# Nanobody designs against a deazaflavin-dependent oxidoreductase

The target is a nitroreductase family deazaflavin-dependent oxidoreductase from Actinomycetes.

Target sequence: MTDSSFRPERTYRPSRWRHIENVAMSTFTRAGLVPHSYLLATRGRRTGKIRRNPVLVVDLHGKRWLVAPYGSVGWVHNARAAGDVELSRRRDTRRYSIREVSAEEAGPVLRRYIELASATRRYFEASRNDPVERFVAEAGHHPVFELLPPT

Starting nanobody, numbered sequentially rather than by an antibody scheme: QVQLVESGGGLVQAGGSLRLSCAASERISSFFSMGWFRQAPGKEREFVAAIVVRTGSTDYADSVKGRFTISRDNNKNTISLQMNSLKPEDTAVYYCAAKNFWGFPGPSDDYAHWGQGTQVTVSS

All structures and binding outcomes here come from a structure prediction model, and none is measured experimentally.

## The CDR loops and the W17 helix

The first design combines S33→G in the nanobody's CDR1 with P105→S and D110→I in CDR3. S33 hydrogen bonds to target E21, P105 rests against target N53, and D110 has no consistent partner. Predicted binding is reduced, and the model cannot place the nanobody with confidence. A lost hydrogen bond or a looser loop could be responsible. The starting sequence remains the baseline.

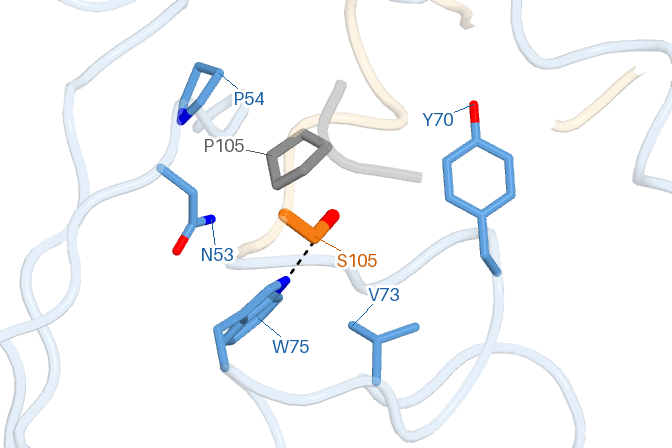
P105→S near target N53, P54 and Y70, with the old side chain in gray, the new one in orange and target residues in blue. Each close-up shows one of several predicted models, with close polar atoms joined by dashes; the text counts only contacts that most of the models share.

K99→R and P107→H both alter CDR3. K99 forms a salt bridge with target E21 and lies near the like-charged R13, while P107 makes no steady contact. This design is less likely to bind, by the model, and has no reliable pose. Arginine keeps the charge, so its bulk or the loss of proline may be the difficulty. Neither is kept.

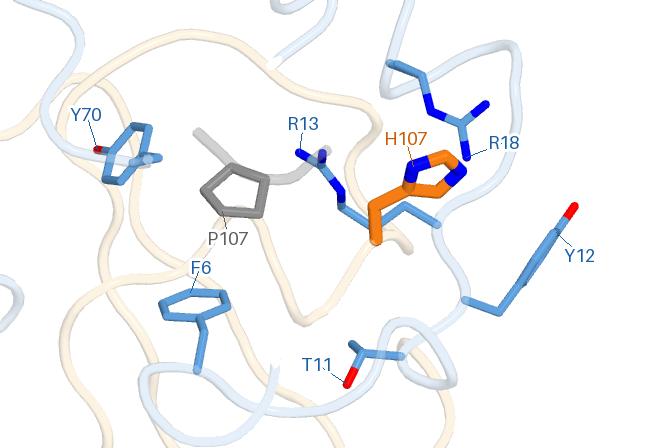
P107→H overlaid on the earlier pose, near target R13, R18 and Y70.

In CDR2, A50→P replaces an alanine that packs against target W17. The substitution is predicted to strengthen binding and becomes the baseline. Proline still meets W17, while the nanobody's R54 leaves target F28 and its W102 leaves target L56. The contacts do not explain the gain, though the proline ring may fit the indole better or steady the backbone.

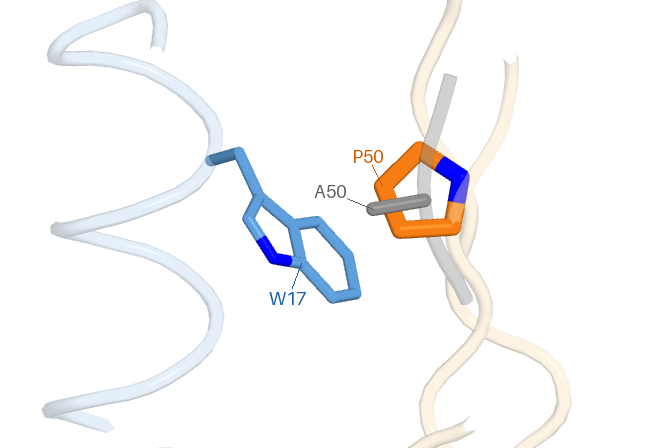
A50→P beside target W17.

The next design pairs V52→Y with D110→A. V52 in CDR2 sits against W17, A24 and F28 of the target helix, and D110 now has a salt bridge to target R7. Predicted binding falls sharply, with no dependable pose, and the pair is dropped. Tyrosine may be too large for the valine's space, but its effect cannot be separated from that of D110→A.

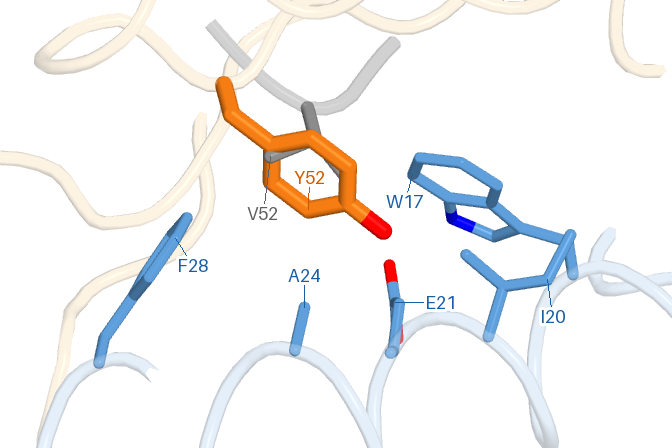
V52→Y among target W17, A24 and F28.

## CDR3 around Y70 and Y123

F104→R puts a charge on a CDR3 position that packs against target M25. The model predicts weaker binding, so phenylalanine stays. The pose shifts: R104 lies against target Y70, the nanobody's P107 loses that tyrosine, and its R54 regains target F28. Arginine is probably a poor replacement for a nonpolar ring, especially on a target already rich in arginines.

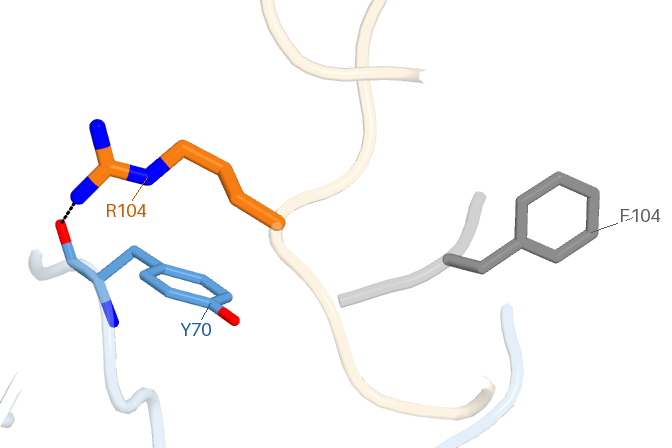
F104→R beside target Y70, with the old binder overlaid on the new pose.

D110→N removes the charge that pairs with target R7 while keeping nearly the same shape. Predicted binding is essentially unchanged, and the baseline stands. In a shifted pose, N110 only grazes target R122, and the nanobody's W102 picks up target P35. The R7 salt bridge therefore seems dispensable.

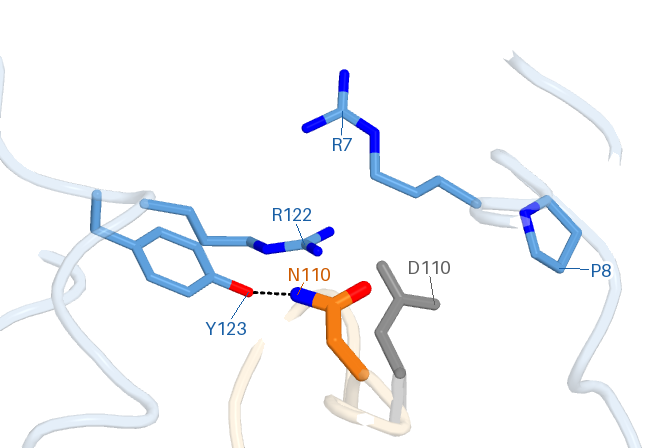
D110→N near target R7, R122 and Y123.

P107→V replaces the CDR3 proline that now packs against target Y70 and Y123. By the model, this design is far less likely to bind, and it is set aside. No trustworthy pose emerges. Since valine is also nonpolar and similar in size, the result suggests that proline's ring shape or backbone constraint matters here.

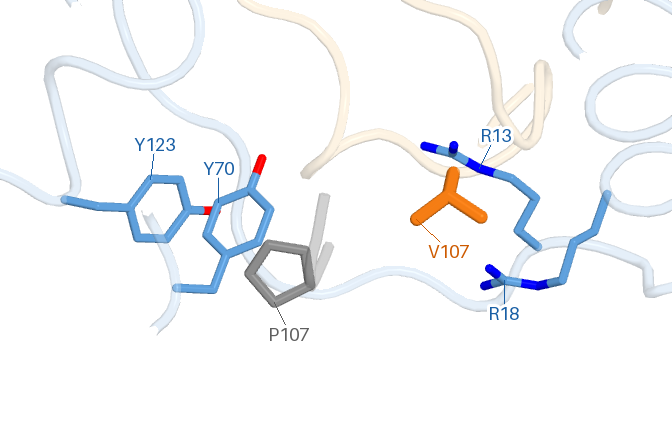
P107→V overlaid on the earlier pose, near target Y70 and Y123.

S108→G and A112→N change CDR3 residues at the edge of the interface: S108 brushes target Y123, and A112 brushes target A119 and R122. Predicted binding is improved, and both enter the baseline. N112 packs against A119, while G108 lightly touches R122 and Y123. Glycine may ease the turn after P107, or asparagine may supply better packing; the design does not distinguish them.

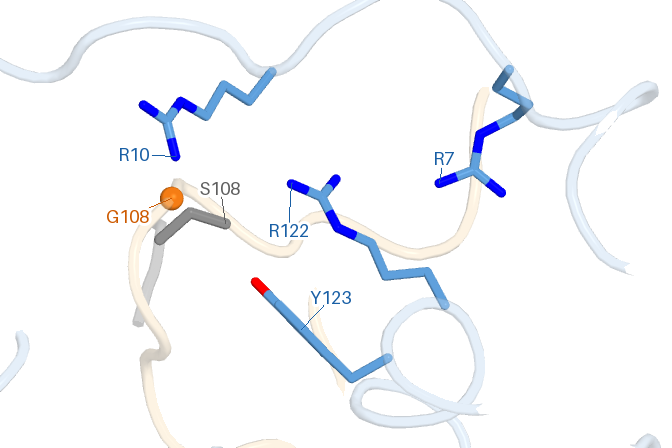
S108→G near target R122 and Y123.

## The middle of CDR3 and the R16 salt bridge

D59→E lengthens a CDR2 acid that pairs with target R16 and packs on W17. It comes with G103→H in CDR3, where glycine just reaches target A119. The model finds binding about as likely as before, and neither is adopted. E59 preserves the aspartate's contacts, H103 only skims target M25 and A119, and the nanobody's W102 loses target A117. The histidine appears to add little here.

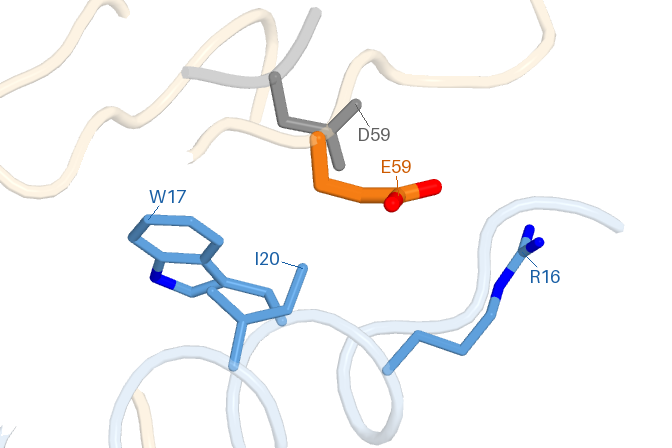
D59→E beside target R16, W17 and I20.

N100→I and P107→W introduce larger nonpolar side chains into CDR3. N100 hydrogen bonds to target S118, while P107 packs on target Y70 and makes a backbone hydrogen bond to R10. The pair is predicted to weaken binding and is discarded. I100 cannot keep the side-chain hydrogen bond, and W107 lies on target A119 instead of Y70. The nanobody's W102 and F104 also lose target A117 and P54, respectively, suggesting a disturbed loop.

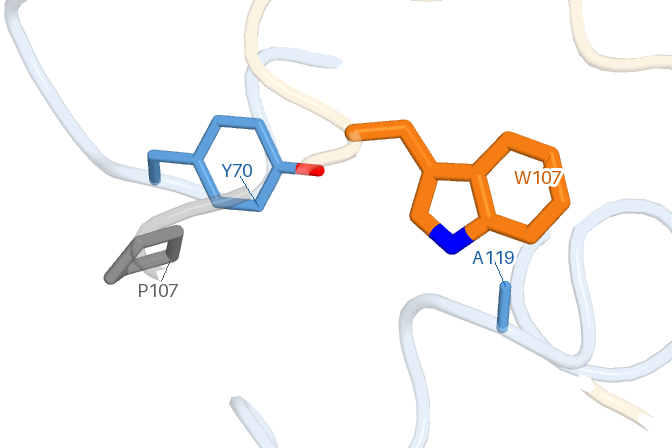
P107→W near target Y70 and A119, with the old binder overlaid on the new pose.

G103→H returns, this time with F101→Y. F101 packs against target M25, F28 and V34, and G103 has only its faint contact with target A119. This design is more likely to bind, by the model, and becomes the baseline. Y101 retains the phenylalanine's partners. H103 hydrogen bonds to target S37, pairs backbone to backbone with V55, and packs on L56 and A117. The nanobody's R54 gains target L33, though its F104 loses target P54. Engaging the strands plausibly helps, but histidine brought no net gain alongside E59, so its value may depend on context.

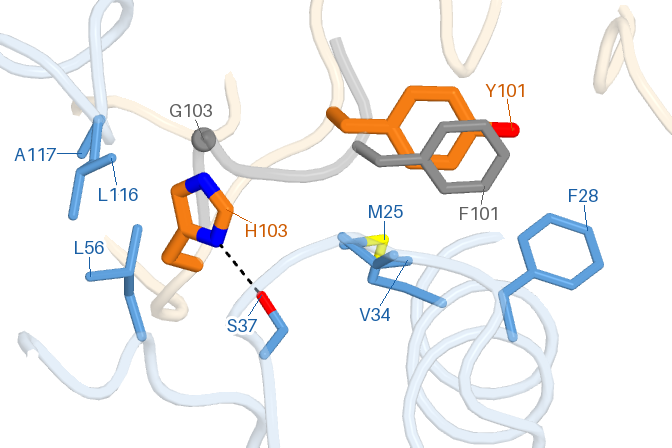
F101→Y and G103→H among target M25, F28, V34, S37, L56 and A117.

## The R13 loop and the F28 patch

R54→K in CDR2 is combined with D109→S and Y111→V in CDR3. R54 lies against target F28 and L33. D109 forms salt bridges with target R10 and R13, and Y111 packs on R13 and hydrogen bonds to target W17 and E21. Predicted binding is greatly reduced, leaving no confident placement, and the baseline is retained. Serine lacks the charge and valine the hydroxyl for these bonds, a likely cause, although no substitution is isolated.

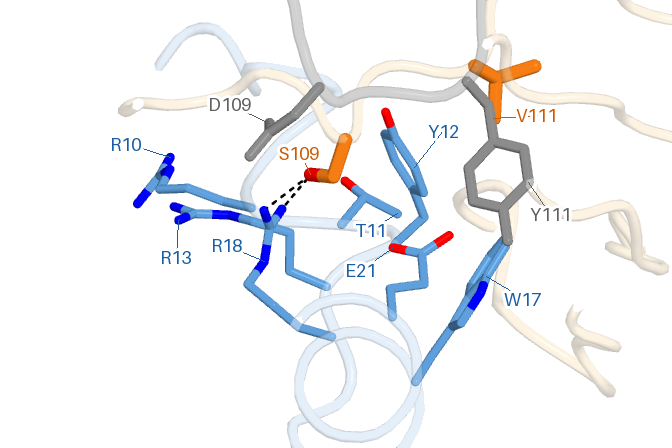
D109→S and Y111→V near target R10, R13, W17 and E21.

Another design reverses an earlier change with P50→A and adds T58→W in CDR2 and P107→M in CDR3. P50 packs on target W17, T58 grazes it, and P107 contacts target P8, Y70 and Y123. The model rates binding as less likely, so none carries forward. A50 still meets W17, and W58 makes little contact despite its size. M107 keeps Y70 and reaches A119 but gives up P8 and Y123, while the nanobody's D110 and Y111 lose target T11 and R13. Removing either proline could account for the decline.

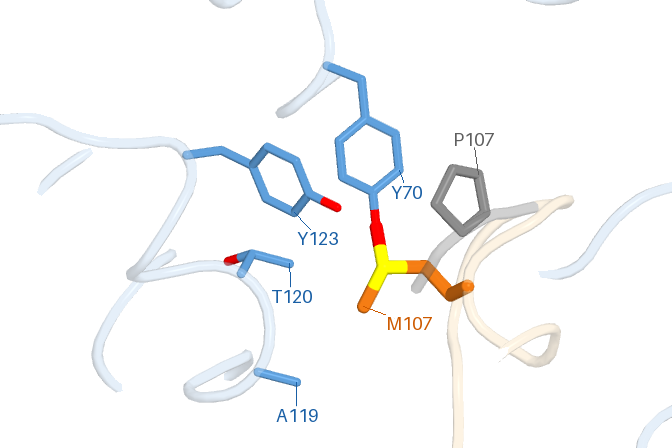
P107→M near target Y70, A119 and Y123, with the old binder overlaid on the new pose.

R54→M and D109→Y neutralize the arginine lying on target F28 and L33 and the aspartate paired with target R10 and R13. Binding is predicted to weaken, and the baseline holds. M54 keeps both partners, but Y109 barely reaches target R13 and R122. The nanobody's W102 gains target E21, while its Y101 loses F28 and its D110 loses T11. The missing salt bridges are the more apparent explanation.

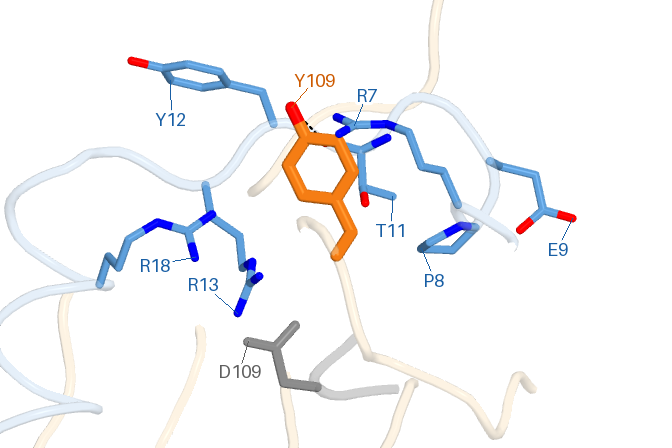
D109→Y near target T11, R13 and R18, with the old binder overlaid on the new pose.

F32→W enlarges the CDR1 ring that covers target E21, A24, M25 and F28, and N100→G trims a CDR3 residue now only brushing target A119. Predicted binding is reduced, and both are left out. W32 keeps the same partners, and G100 remains peripheral. Although the nanobody's F104 regains target P54, its V52 loses F28 and its Y101 loses M25 and F28. Tryptophan may crowd these neighbors, or glycine may loosen CDR3.

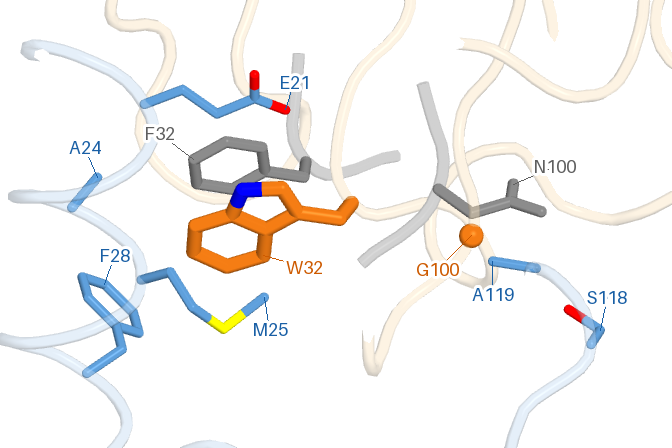
F32→W and N100→G near target A24, M25, F28 and A119.

## The CDR3 tip and the target strands

D59→E is tried with N100→S and W102→P. D59 contacts target W17 and pairs with R16, N100 grazes target A119, and W102 packs on target N22, M25 and P54. Together they improve predicted binding and become the baseline. E59 keeps its salt bridge, and S100 stays marginal. The pose shifts, placing P102 on target L56 and A117, while the nanobody's F104 gains P54, L56 and a backbone hydrogen bond to Y70. Its D109 loses its bonds to target R13, and its Y60 loses a backbone bond to R16. Proline may shape the loop to seat F104, though the credit belongs to the combination.

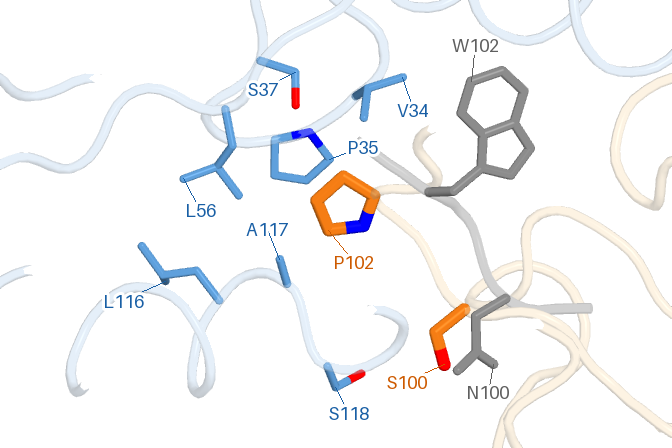
W102→P and N100→S near target L56, A117 and S118.

F104→L and G106→I both introduce branched side chains into CDR3. F104 packs on target P54, V55 and L56 and hydrogen bonds to Y70 through the backbone; G106 lightly touches target R18 and Y70. This design is much less likely to bind, by the model, and is not kept. In the altered pose, L104 contacts target V55 and P69, and I106 only skims Y70 and Y123. The nanobody's P102 and H103 gain contacts, but its F47 loses target Y12 and its Y101 loses F28. Leucine may cover the strands less well, or isoleucine may obstruct a turn that needs glycine.

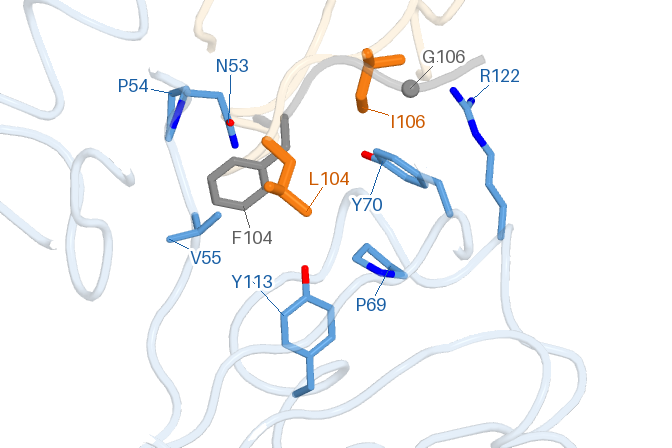
F104→L and G106→I near target P54, V55, P69 and Y70.

## What the target wants from a binder

The best design carries A50→P, D59→E, N100→S, F101→Y, W102→P, G103→H, S108→G and A112→N. Its interface is confidently modelled, and it is predicted to be far more likely to bind than the start.

Final sequence: QVQLVESGGGLVQAGGSLRLSCAASERISSFFSMGWFRQAPGKEREFVAPIVVRTGSTEYADSVKGRFTISRDNNKNTISLQMNSLKPEDTAVYYCAAKSYPHFPGPGDDYNHWGQGTQVTVSS

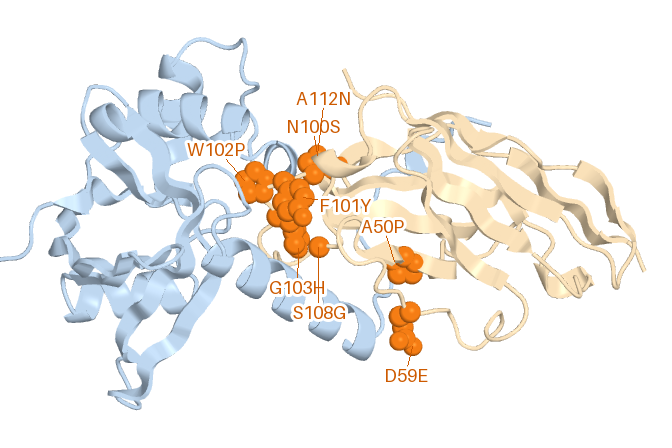
The final complex, with the target in pale blue, the nanobody in pale orange and side chains that differ from the start as orange spheres.

The predictions favor close nonpolar packing on the target helix from W17 to F28. Nanobody F47, P50 and V52 surround W17, while the aromatic F32 and Y101 cover M25 and F28. Complementary charges accompany this packing: nanobody K99 with target E21, an acid at 59 with target R16, and, in the final pose, D110 with target R122.

In CDR3, they favor P102 against target L56 and A117, phenylalanine at 104 across target P54, V55 and L56, and proline at 107 against target Y70 and Y123. Nanobody G108 and N112 complete the contact with the Y123 helix.

Replacing P107 or F104 is best avoided, since each lowers predicted binding even when changed alone. With less certainty, because these substitutions come in combinations, the predictions also disfavor extra bulk at nanobody positions 32, 52 and 106, and the loss of D109 or Y111.